User: The target is outer arm dynein light chain 1 from Trifolieae, possibly a single domain of it.

Target sequence: MSNIIGDLREKAKVRVTGTVTGGTDGSSRVQWYKSYLSTLDENNLAALSTSTAVAKAFRIPPGAIGCYIVAKFTPMSPDGRSGEPTFVISDRTIECREG

Starting antibody Fv, numbered sequentially along each chain: VH: QVQLPESGPRLVKPSETLSLTCSVSGESISTSDYFWTWIRQHPGKGLEWIGNIYYNGYTQYSPSLKTRLTISIDTSKNQFYLRLNSATAADTAVYYCARGDKDRKGRVSAGTGMGVWGQGTTVTVSS VL: DIVMTQSPLSLPVTPGEPASISCRSSQSLLSEFGRNFLDWYLQKPGQSPQLLIYLASNRASGVPDRFSGSGSGTYFTLKISRVEAEDVGVYYCMQSLQSPYTFGQGTKVEIK

Backbone model:
Amino acid sequence: MSNIIGDLREKAKVRVTGTVTGGTDGSSRVQWYKSYLSTLDENNLAALSTSTAVAKAFRIPPGAIGCYIVAKFTPMSPDGRSGEPTFVISDRTIECREG
Amino acid sequence: QVQLPESGPRLVKPSETLSLTCSVSGESISTSDYFWTWIRQHPGKGLEWIGNIYYNGYTQYSPSLKTRLTISIDTSKNQFYLRLNSATAADTAVYYCARGDKDRKGRVSAGTGMGVWGQGTTVTVSS
Amino acid sequence: DIVMTQSPLSLPVTPGEPASISCRSSQSLLSEFGRNFLDWYLQKPGQSPQLLIYLASNRASGVPDRFSGSGSGTYFTLKISRVEAEDVGVYYCMQSLQSPYTFGQGTKVEIK
Repeated sequence: MSNIIGDLREKAKVRVTGTVTGGTDGSSRVQWYKSYLSTLDENNLAALSTSTAVAKAFRIPPGAIGCYIVAKFTPMSPDGRSGEPTFVISDRTIECREG
Repeated sequence: QVQLPESGPRLVKPSETLSLTCSVSGESISTSDYFWTWIRQHPGKGLEWIGNIYYNGYTQYSPSLKTRLTISIDTSKNQFYLRLNSATAADTAVYYCARGDKDRKGRVSAGTGMGVWGQGTTVTVSS
Repeated sequence: DIVMTQSPLSLPVTPGEPASISCRSSQSLLSEFGRNFLDWYLQKPGQSPQLLIYLASNRASGVPDRFSGSGSGTYFTLKISRVEAEDVGVYYCMQSLQSPYTFGQGTKVEIK
């Protein structure tokens, strides 16, 4: 299971954390999206990043202001097999960094 | 039983604003389970998507209409609205409001097709 | 914009016989999650459109099982296994993968 942690403001850094399924040695991947909706609707997501290592923090761009952010976590085993991706959405929208 | 009657003036003069109301009955418009849509049909022609609005006020507009188009929502009245500025004869059409549904099968959901439609209202733009 | 092209544009039918309508999209409607964002609507004479099929192959509530949808990617088919007189009207495909949502030109189905 994964969660988004960090400050939900523009230019702040966030990352995915939580229990990793599929072992501790994997090179799991994360990709970040924005959503104008509080729900995970695939046809209303817009990518904010490419796929990166899960340990890399993500800097929230100004274009995400007023949107929820979404992390797609793809577990990877050490031998390169990928597991089923999981998704987590932030519990609130991204705020301006100083009003 | 969900119903979506459209209402507003049926005759609009050129250069004036075309304004329509969709009144939703039988369910709440303030749910994240649906999206709300305007569609029009010119005389003798096919269907044209105008735009969507969601419970939180997020909108998606047809690029061809975007500069003249406002779609808005009033959750306290359970209504959503179409406003099209600077009307011309080319805006003469039957206007429908509709409810878009959601498919929740799988790991993420998706907005899908329009499962509930209003009866449509004819708007004529003429002197 | 995704262009939707229907064929045929006019389809005379005989009650009791099968009918088929195709729809092509200018780009794939298949998402990375395996959904095809293609819907079918019927507009009977003098009525509002009604949803028949959503996400390529799912019948909407209340739609008779003689209607079926199939296809993936850029090519989709609506089939009526046994046409009834009440099935006359104009059929539209529509994509909802991305804004702006776009319809095909329509296929007018009428009794011979």

Reply: All the structures and binding outcomes that follow are computed predictions, and none is a measurement.

User: With H: and L: marking the antibody's heavy and light chains, and target residues unprefixed, what do H:Tyr58Met, L:Ser31Tyr and L:Arg35His do in the first trial?

Reply: They are predicted to destabilize the complex greatly. In the starting design, H:Tyr58 rests against Tyr36, while Glu42 takes a hydrogen bond from L:Ser31 and a salt bridge from L:Arg35. The variant has no reliable pose, but a mostly neutral histidine and a bulky tyrosine may serve that carboxylate poorly. The start remains the working design.

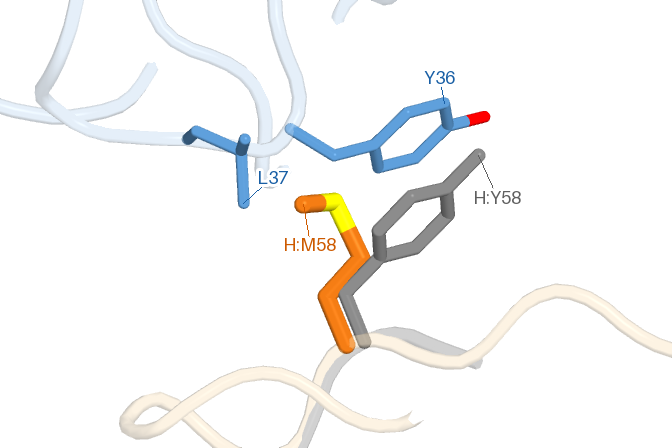
H:Tyr58Met is overlaid on the earlier pose near Tyr36 and Leu37, with the old side chain gray, the new one orange and target residues blue. Dashes in these pictures mark polar contacts in a single prediction; the description keeps to bonds found in a majority of the models.

User: What about H:Tyr58Phe, L:Glu32Arg and L:Phe37Leu?

Reply: Computed binding goes down, so these swaps are dropped. H:Phe58 still lies against Tyr36, but L:Arg32 loses the salt bridge that glutamate makes with Lys72. L:Leu37 only grazes Glu42 and Asn43, which the phenylalanine covers. The charge reversal and the thinner packing are both plausible causes.

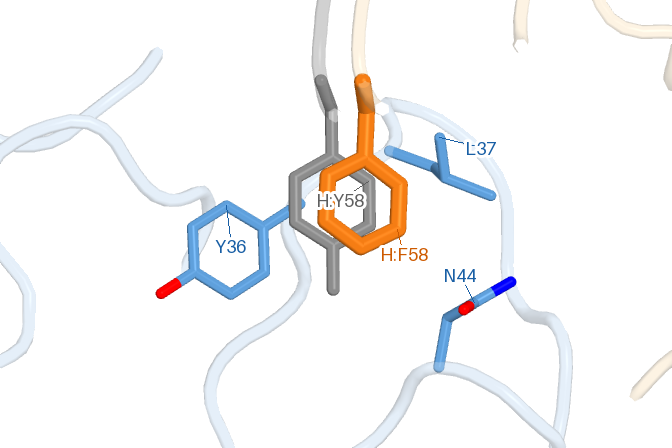
H:Tyr58Phe is shown with Tyr36, Leu37 and Asn44.

User: How do H:Ser32Asp, H:Tyr55Leu and H:Asn56Gln fare?

Reply: Predicted binding is sharply reduced. H:Tyr55 hydrogen-bonds to the side chain and backbone of Ser38, whereas leucine makes no lasting contact. The longer H:Gln56 gives up asparagine's bond to the Tyr36 backbone, and H:Asp32 stays peripheral, like the serine. Losing polar contacts along this target loop probably matters most.

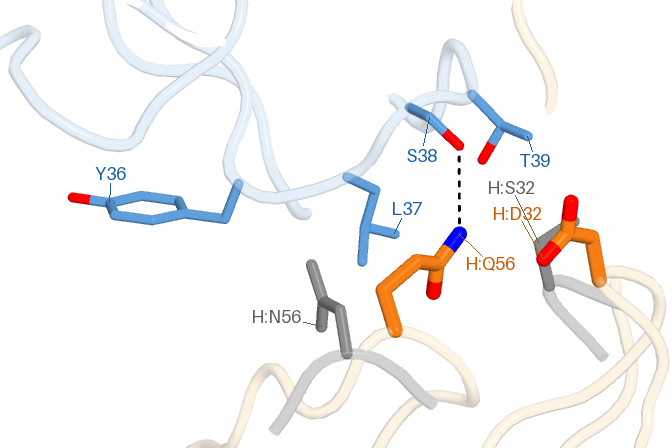
H:Asn56Gln and H:Ser32Asp appear beside Tyr36, Leu37, Ser38 and Thr39.

User: And H:Tyr54Ile, L:Phe33Pro and L:Arg35Tyr?

Reply: This variant scores far below the working design and cannot be placed with confidence. The swaps remove the tyrosine that touches Leu37 and bonds to Asn44, the ring lying on Glu42 and Phe87, and the positive charge paired with Glu42. Any of these losses could contribute.

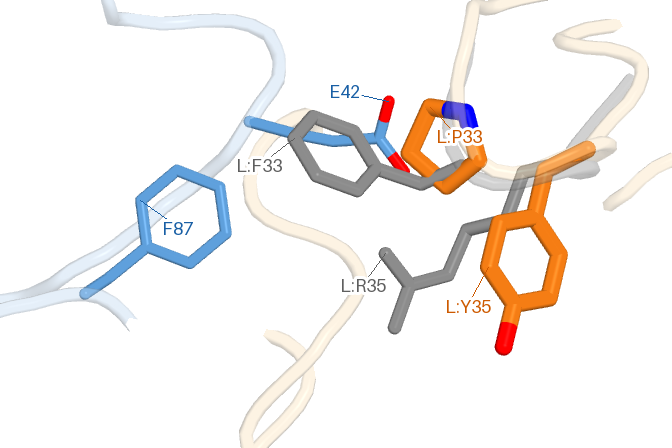
L:Phe33Pro and L:Arg35Tyr are overlaid on the earlier pose by Glu42 and Phe87.

User: What happens with H:Tyr54Phe, H:Val108Leu and L:Phe37Asn?

Reply: The predicted effect is positive, and this becomes the working design. H:Leu108 keeps valine's contacts with Leu40, Glu42 and Phe87 and also reaches Asp41. L:Asn37 replaces ring packing with a hydrogen bond to Asn43. H:Phe54 stays on Leu37 and touches Asn44 without bonding to it. Elsewhere, L:Phe33 gains contact with the target's Tyr33, and H:Arg107 loses its salt bridge to Glu84. Fuller packing and an amide partner for Asn43 may help, though no swap is tested alone.

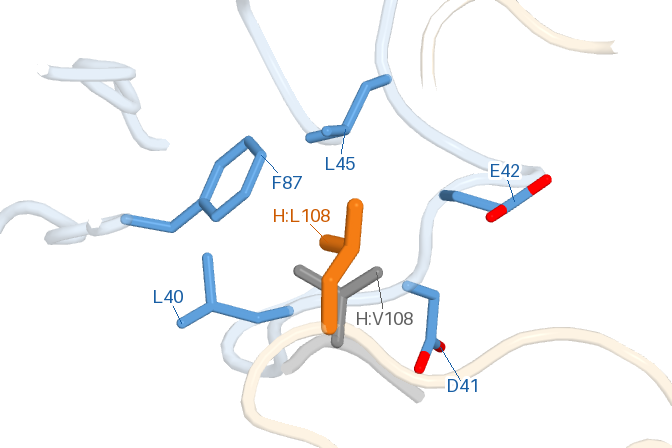
H:Val108Leu is shown among Leu40, Asp41, Glu42, Leu45 and Phe87.

User: From there, what do H:Tyr58Gln, H:Arg107Asn and L:Phe33Ile do?

Reply: Computed binding goes down steeply, and no dependable pose emerges. In the working design, H:Tyr58 covers Tyr36 and Leu37, and L:Phe33 nestles among Tyr33, Glu42, Leu45 and Phe87. Since H:Arg107 only skims the target, the lost aromatic rings are the likelier explanation.

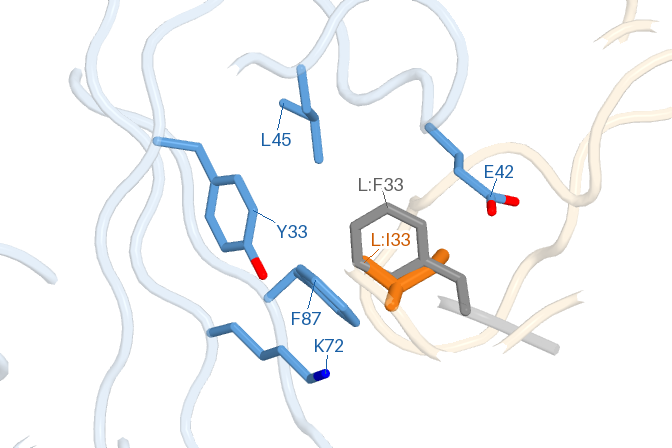
L:Phe33Ile appears with Tyr33, Glu42, Leu45, Lys72 and Phe87.

User: How does the trial of H:Tyr55Asn, H:Ser109Thr and L:Asn37Ser turn out?

Reply: It scores below the working design. H:Thr109 preserves serine's hydrogen bonds, including the backbone pairing with Leu40 and Glu42. However, H:Asn55 loses hold of Ser38, and L:Ser37 merely brushes Asn43. Both new side chains are polar but seem too short to reach those partners.

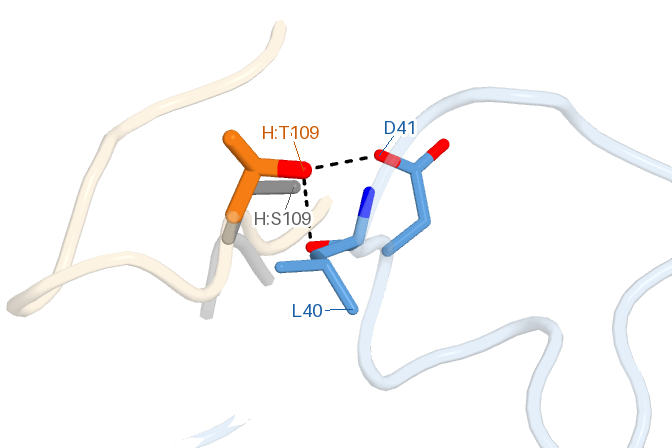
H:Ser109Thr is drawn beside Leu40 and Asp41.

User: What is the effect of H:Gln60Gly, H:Ala110Pro and L:Asn37Asp?

Reply: The predicted effect is strongly negative. With no trustworthy pose, only the old contacts offer clues. Glycine cannot supply H:Gln60's hydrogen bond to Asn44, and proline may distort the loop where H:Ala110 meets Glu42. Aspartate turns a neutral partner of Asn43 into a negative charge near an already acidic loop.

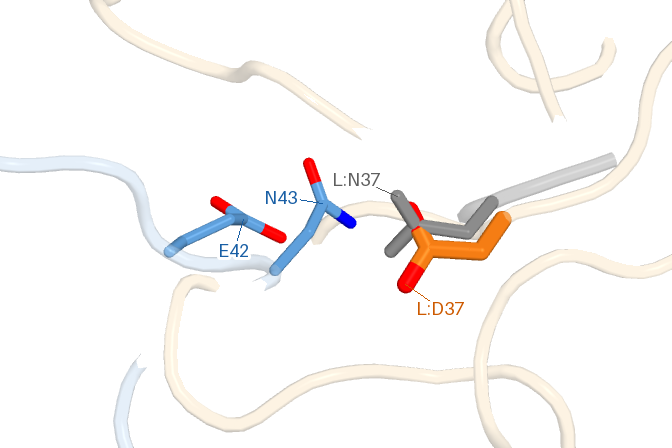
L:Asn37Asp is overlaid on the earlier pose near Glu42 and Asn43.

User: Suppose the swaps are H:Tyr58Phe, H:Ser109Gly and L:Glu32Val?

Reply: They are predicted to destabilize the complex severely, leaving its geometry uncertain. L:Glu32 now leans on and hydrogen-bonds to Tyr33, a bond that valine's side chain cannot make. Glycine removes the H:Ser109 hydroxyl that bonds to Asp41 and may loosen the backbone pairing. H:Phe58 at least retains a ring for Tyr36.

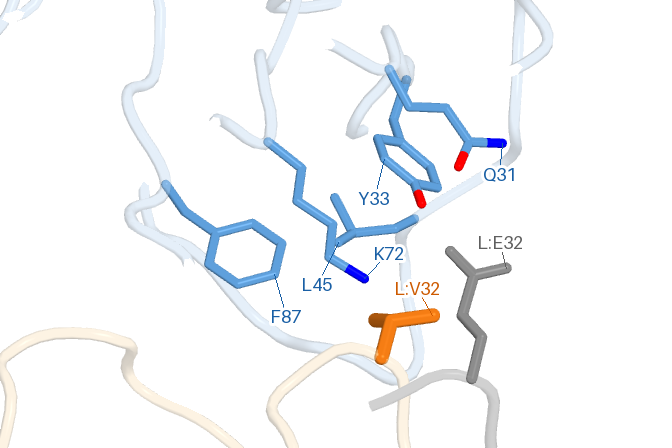
L:Glu32Val is shown with Gln31, Tyr33, Leu45, Lys72 and Phe87.

User: What comes of H:Tyr55Leu, L:Glu32Asn and L:Phe33His?

Reply: Predicted binding is greatly reduced, and the new contacts cannot be read reliably. Leucine again lacks a hydroxyl for Ser38, and the shorter L:Asn32 may miss Tyr33. Histidine keeps a ring, but a more polar one that may suit Leu45 and Phe87 less well.

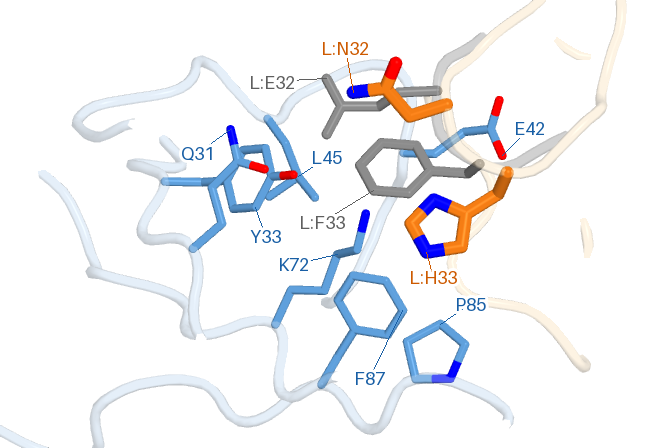
L:Phe33His and L:Glu32Asn are overlaid on the earlier pose near Tyr33, Glu42, Leu45 and Phe87.

User: And H:Leu108Arg, L:Phe33Leu and L:Leu97Phe?

Reply: The combination scores far below the working design, with no convincing pose. H:Leu108 and L:Phe33 both press on Phe87 and Glu42, so charging one and shrinking the other could disrupt a shared, largely nonpolar patch. L:Leu97 has no stable target contact beforehand, so its part is unclear.

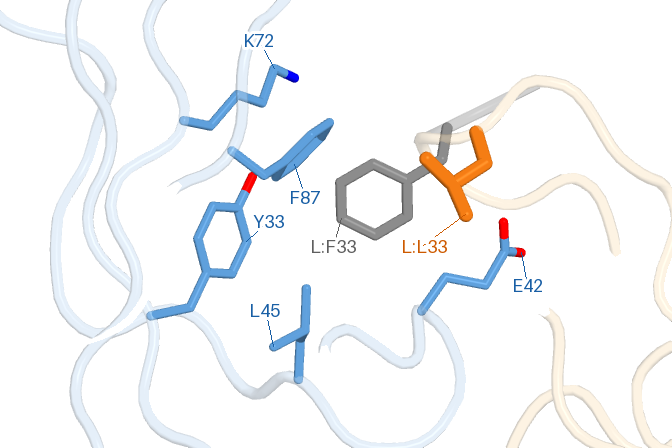
L:Phe33Leu is overlaid on the earlier pose among Tyr33, Glu42, Leu45 and Phe87.

User: How about H:Tyr55Leu, H:Leu108Tyr and L:Ser31Asp?

Reply: Computed binding goes down by a wide margin. The pose is unresolved, but beyond removing the hydroxyl that bonds to Ser38, these swaps put an acid where L:Ser31 bonds to Glu42, which could cause repulsion. Tyrosine may also be too large for H:Leu108's place between Leu40 and Phe87.

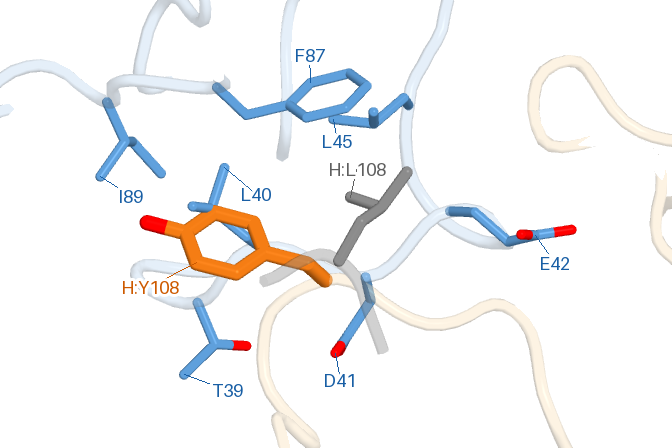
H:Leu108Tyr is overlaid on the earlier pose near Leu40, Asp41, Glu42 and Phe87.

User: What do H:Asn56His, H:Arg107Gln and L:Phe33Pro give?

Reply: Their predicted effect is negative and large, with no well-defined complex. Histidine may not reproduce H:Asn56's bond to the Tyr36 backbone, while H:Arg107 has little contact to lose. Proline removes the ring lying against Tyr33 and Phe87 and could reshape that light-chain loop.

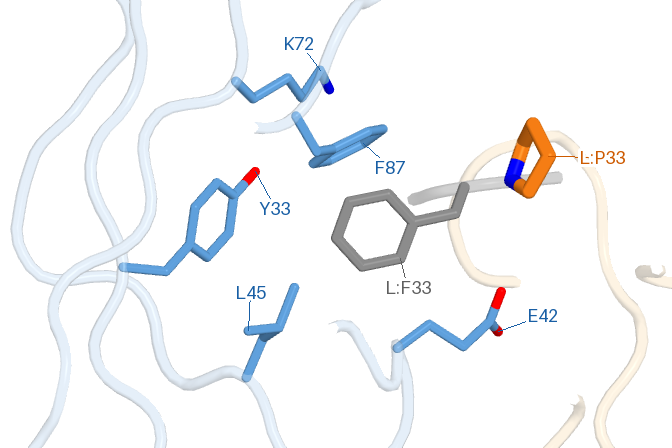
L:Phe33Pro is overlaid on the earlier pose beside Tyr33, Glu42, Leu45 and Phe87.

User: What does H:Tyr55Arg do alone?

Reply: It is predicted to destabilize the complex greatly, and here the loss belongs to a single swap. Arginine can donate hydrogen bonds, yet the variant finds no reliable pose. Ser38 seems to need a hydroxyl held at the right distance by a rigid ring, which also fits the leucine and asparagine trials.

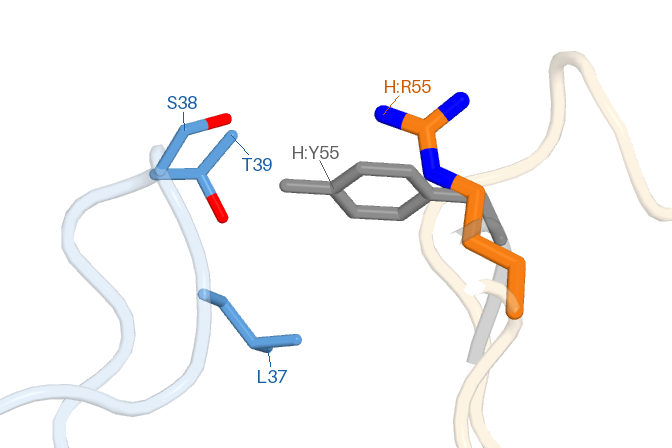
H:Tyr55Arg appears with Leu37, Ser38 and Thr39.

User: What does H:Gly111Gln do alone?

Reply: Predicted binding is improved, and the swap joins the working design. Glutamine keeps glycine's backbone hydrogen bond to Asn43 and adds a side chain that lies against the same residue. That added surface apparently outweighs the loss of the H:Leu108 and H:Ser109 contacts with Asp41 and of L:Ser31's bond to Glu42.

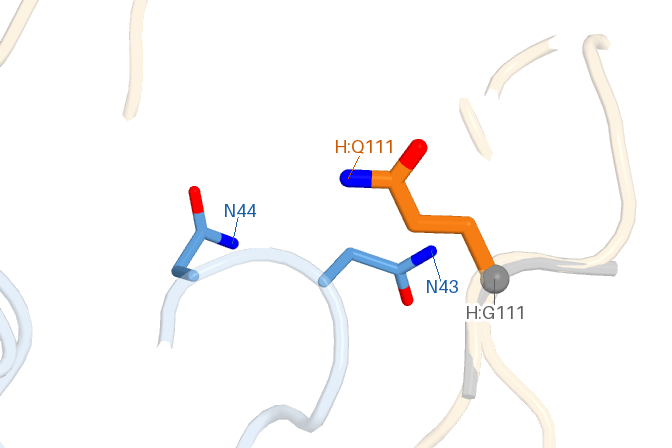
H:Gly111Gln is shown beside Asn43 and Asn44.

User: How do H:Phe54Tyr, H:Asp103Glu and H:Ala110Val compare with that?

Reply: Computed binding goes up, and all three are carried forward. The restored H:Tyr54 stays on Leu37 and regains its hydrogen bond to Asn44. H:Val110 meets Glu42 as alanine does, with a larger side chain, while neither H:Asp103 nor H:Glu103 holds a target contact. Nearby, H:Arg107 settles onto Leu40 and bonds to the Phe87 backbone, and H:Gln111 bonds to Asp41, though H:Leu108 loses a contact with Leu45. The gain may come from these new bonds, but it cannot be assigned to one swap.

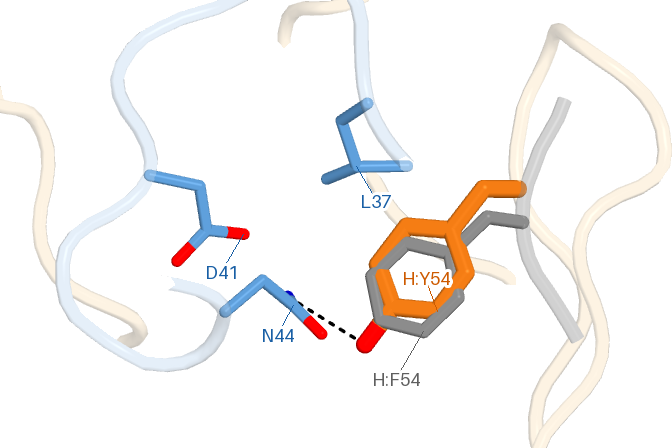
H:Phe54Tyr is drawn with Leu37, Asp41 and Asn44.

User: What about L:Phe33Val by itself?

Reply: It scores far below the working design. Phenylalanine spans Tyr33, Glu42, Leu45 and Phe87, whereas valine reaches only Phe87. H:Arg107 also lets go of Phe87, and H:Val110 of Glu42. Regained links from L:Ser31 to Glu42 and L:Glu32 to Lys72 do not compensate, suggesting that this patch needs a broad nonpolar ring.

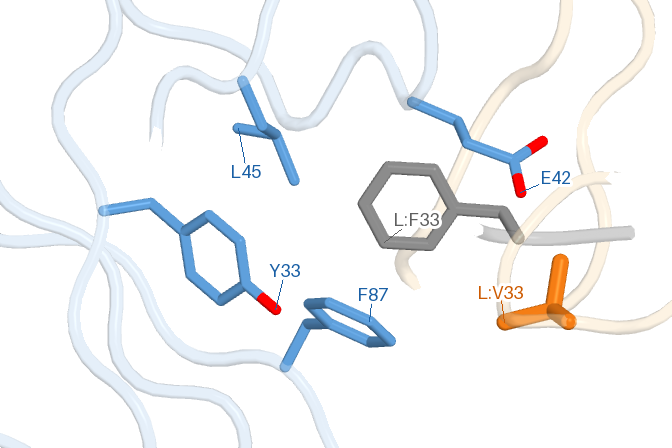
L:Phe33Val appears among Tyr33, Glu42, Leu45 and Phe87.

User: And H:Tyr54Gln, H:Gln111Glu and L:Phe33Asp?

Reply: Predicted binding is heavily reduced, and no credible pose is found. H:Gln54 lacks the ring that covers Leu37, H:Glu111 would face the like-charged Asp41, and L:Asp33 would bring charge to the nonpolar patch beside Glu42. Repulsion and lost packing probably combine.

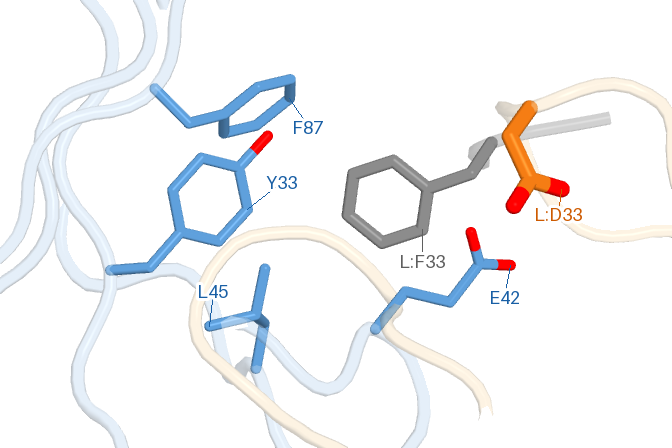
L:Phe33Asp is overlaid on the earlier pose with Tyr33, Glu42, Leu45 and Phe87.

User: Which design is best overall?

Reply: The working design from the sixteenth trial, whose predicted binding is far above the start's and whose interface is modelled with confidence. It carries H:Asp103Glu, H:Val108Leu, H:Ala110Val, H:Gly111Gln and L:Phe37Asn, with the original H:Tyr54 back in place.

Its sequence: VH: QVQLPESGPRLVKPSETLSLTCSVSGESISTSDYFWTWIRQHPGKGLEWIGNIYYNGYTQYSPSLKTRLTISIDTSKNQFYLRLNSATAADTAVYYCARGDKERKGRLSVQTGMGVWGQGTTVTVSS VL: DIVMTQSPLSLPVTPGEPASISCRSSQSLLSEFGRNNLDWYLQKPGQSPQLLIYLASNRASGVPDRFSGSGSGTYFTLKISRVEAEDVGVYYCMQSLQSPYTFGQGTKVEIK

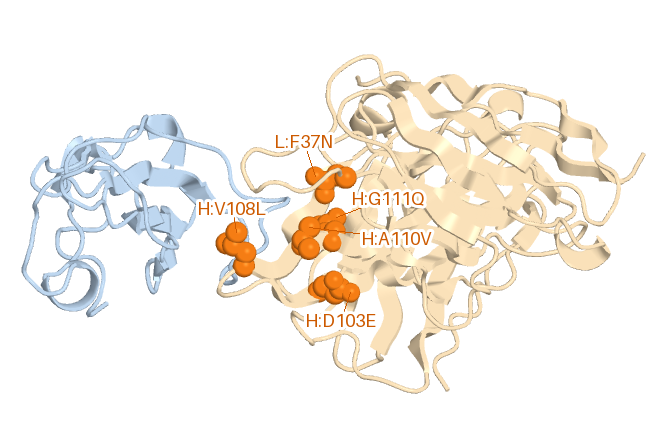
The whole final complex shows the target in pale blue and the binder in pale orange, with side chains that differ from the start as orange spheres.

User: What does this target want from a binder?

Reply: The predictions favor a binder that follows the loop from Tyr36 to Leu45 and covers the strand residues Tyr33 and Phe87. Single swaps give the clearest evidence: a broad nonpolar ring at L:Phe33, a ring-mounted hydroxyl at H:Tyr55 for Ser38, and H:Gln111 rather than glycine against Asn43.

Grouped swaps suggest, less firmly, aliphatic side chains at H:Leu108 and H:Val110, aromatic ones at H:Tyr54 and H:Tyr58, and a neutral amide at L:Asn37, although its bond to Asn43 is not among the final contacts. The modelled interface also uses the amides of H:Asn56 and H:Gln60, backbone pairing at H:Ser109, and positive charges at H:Lys102 and L:Arg35 opposite Asp41 and Glu42.

The predictions disfavor replacing L:Phe33 or H:Tyr55. More tentatively, they argue against new acids near Asp41 and Glu42, prolines in the contacting loops, and a charged or very bulky residue in place of H:Leu108.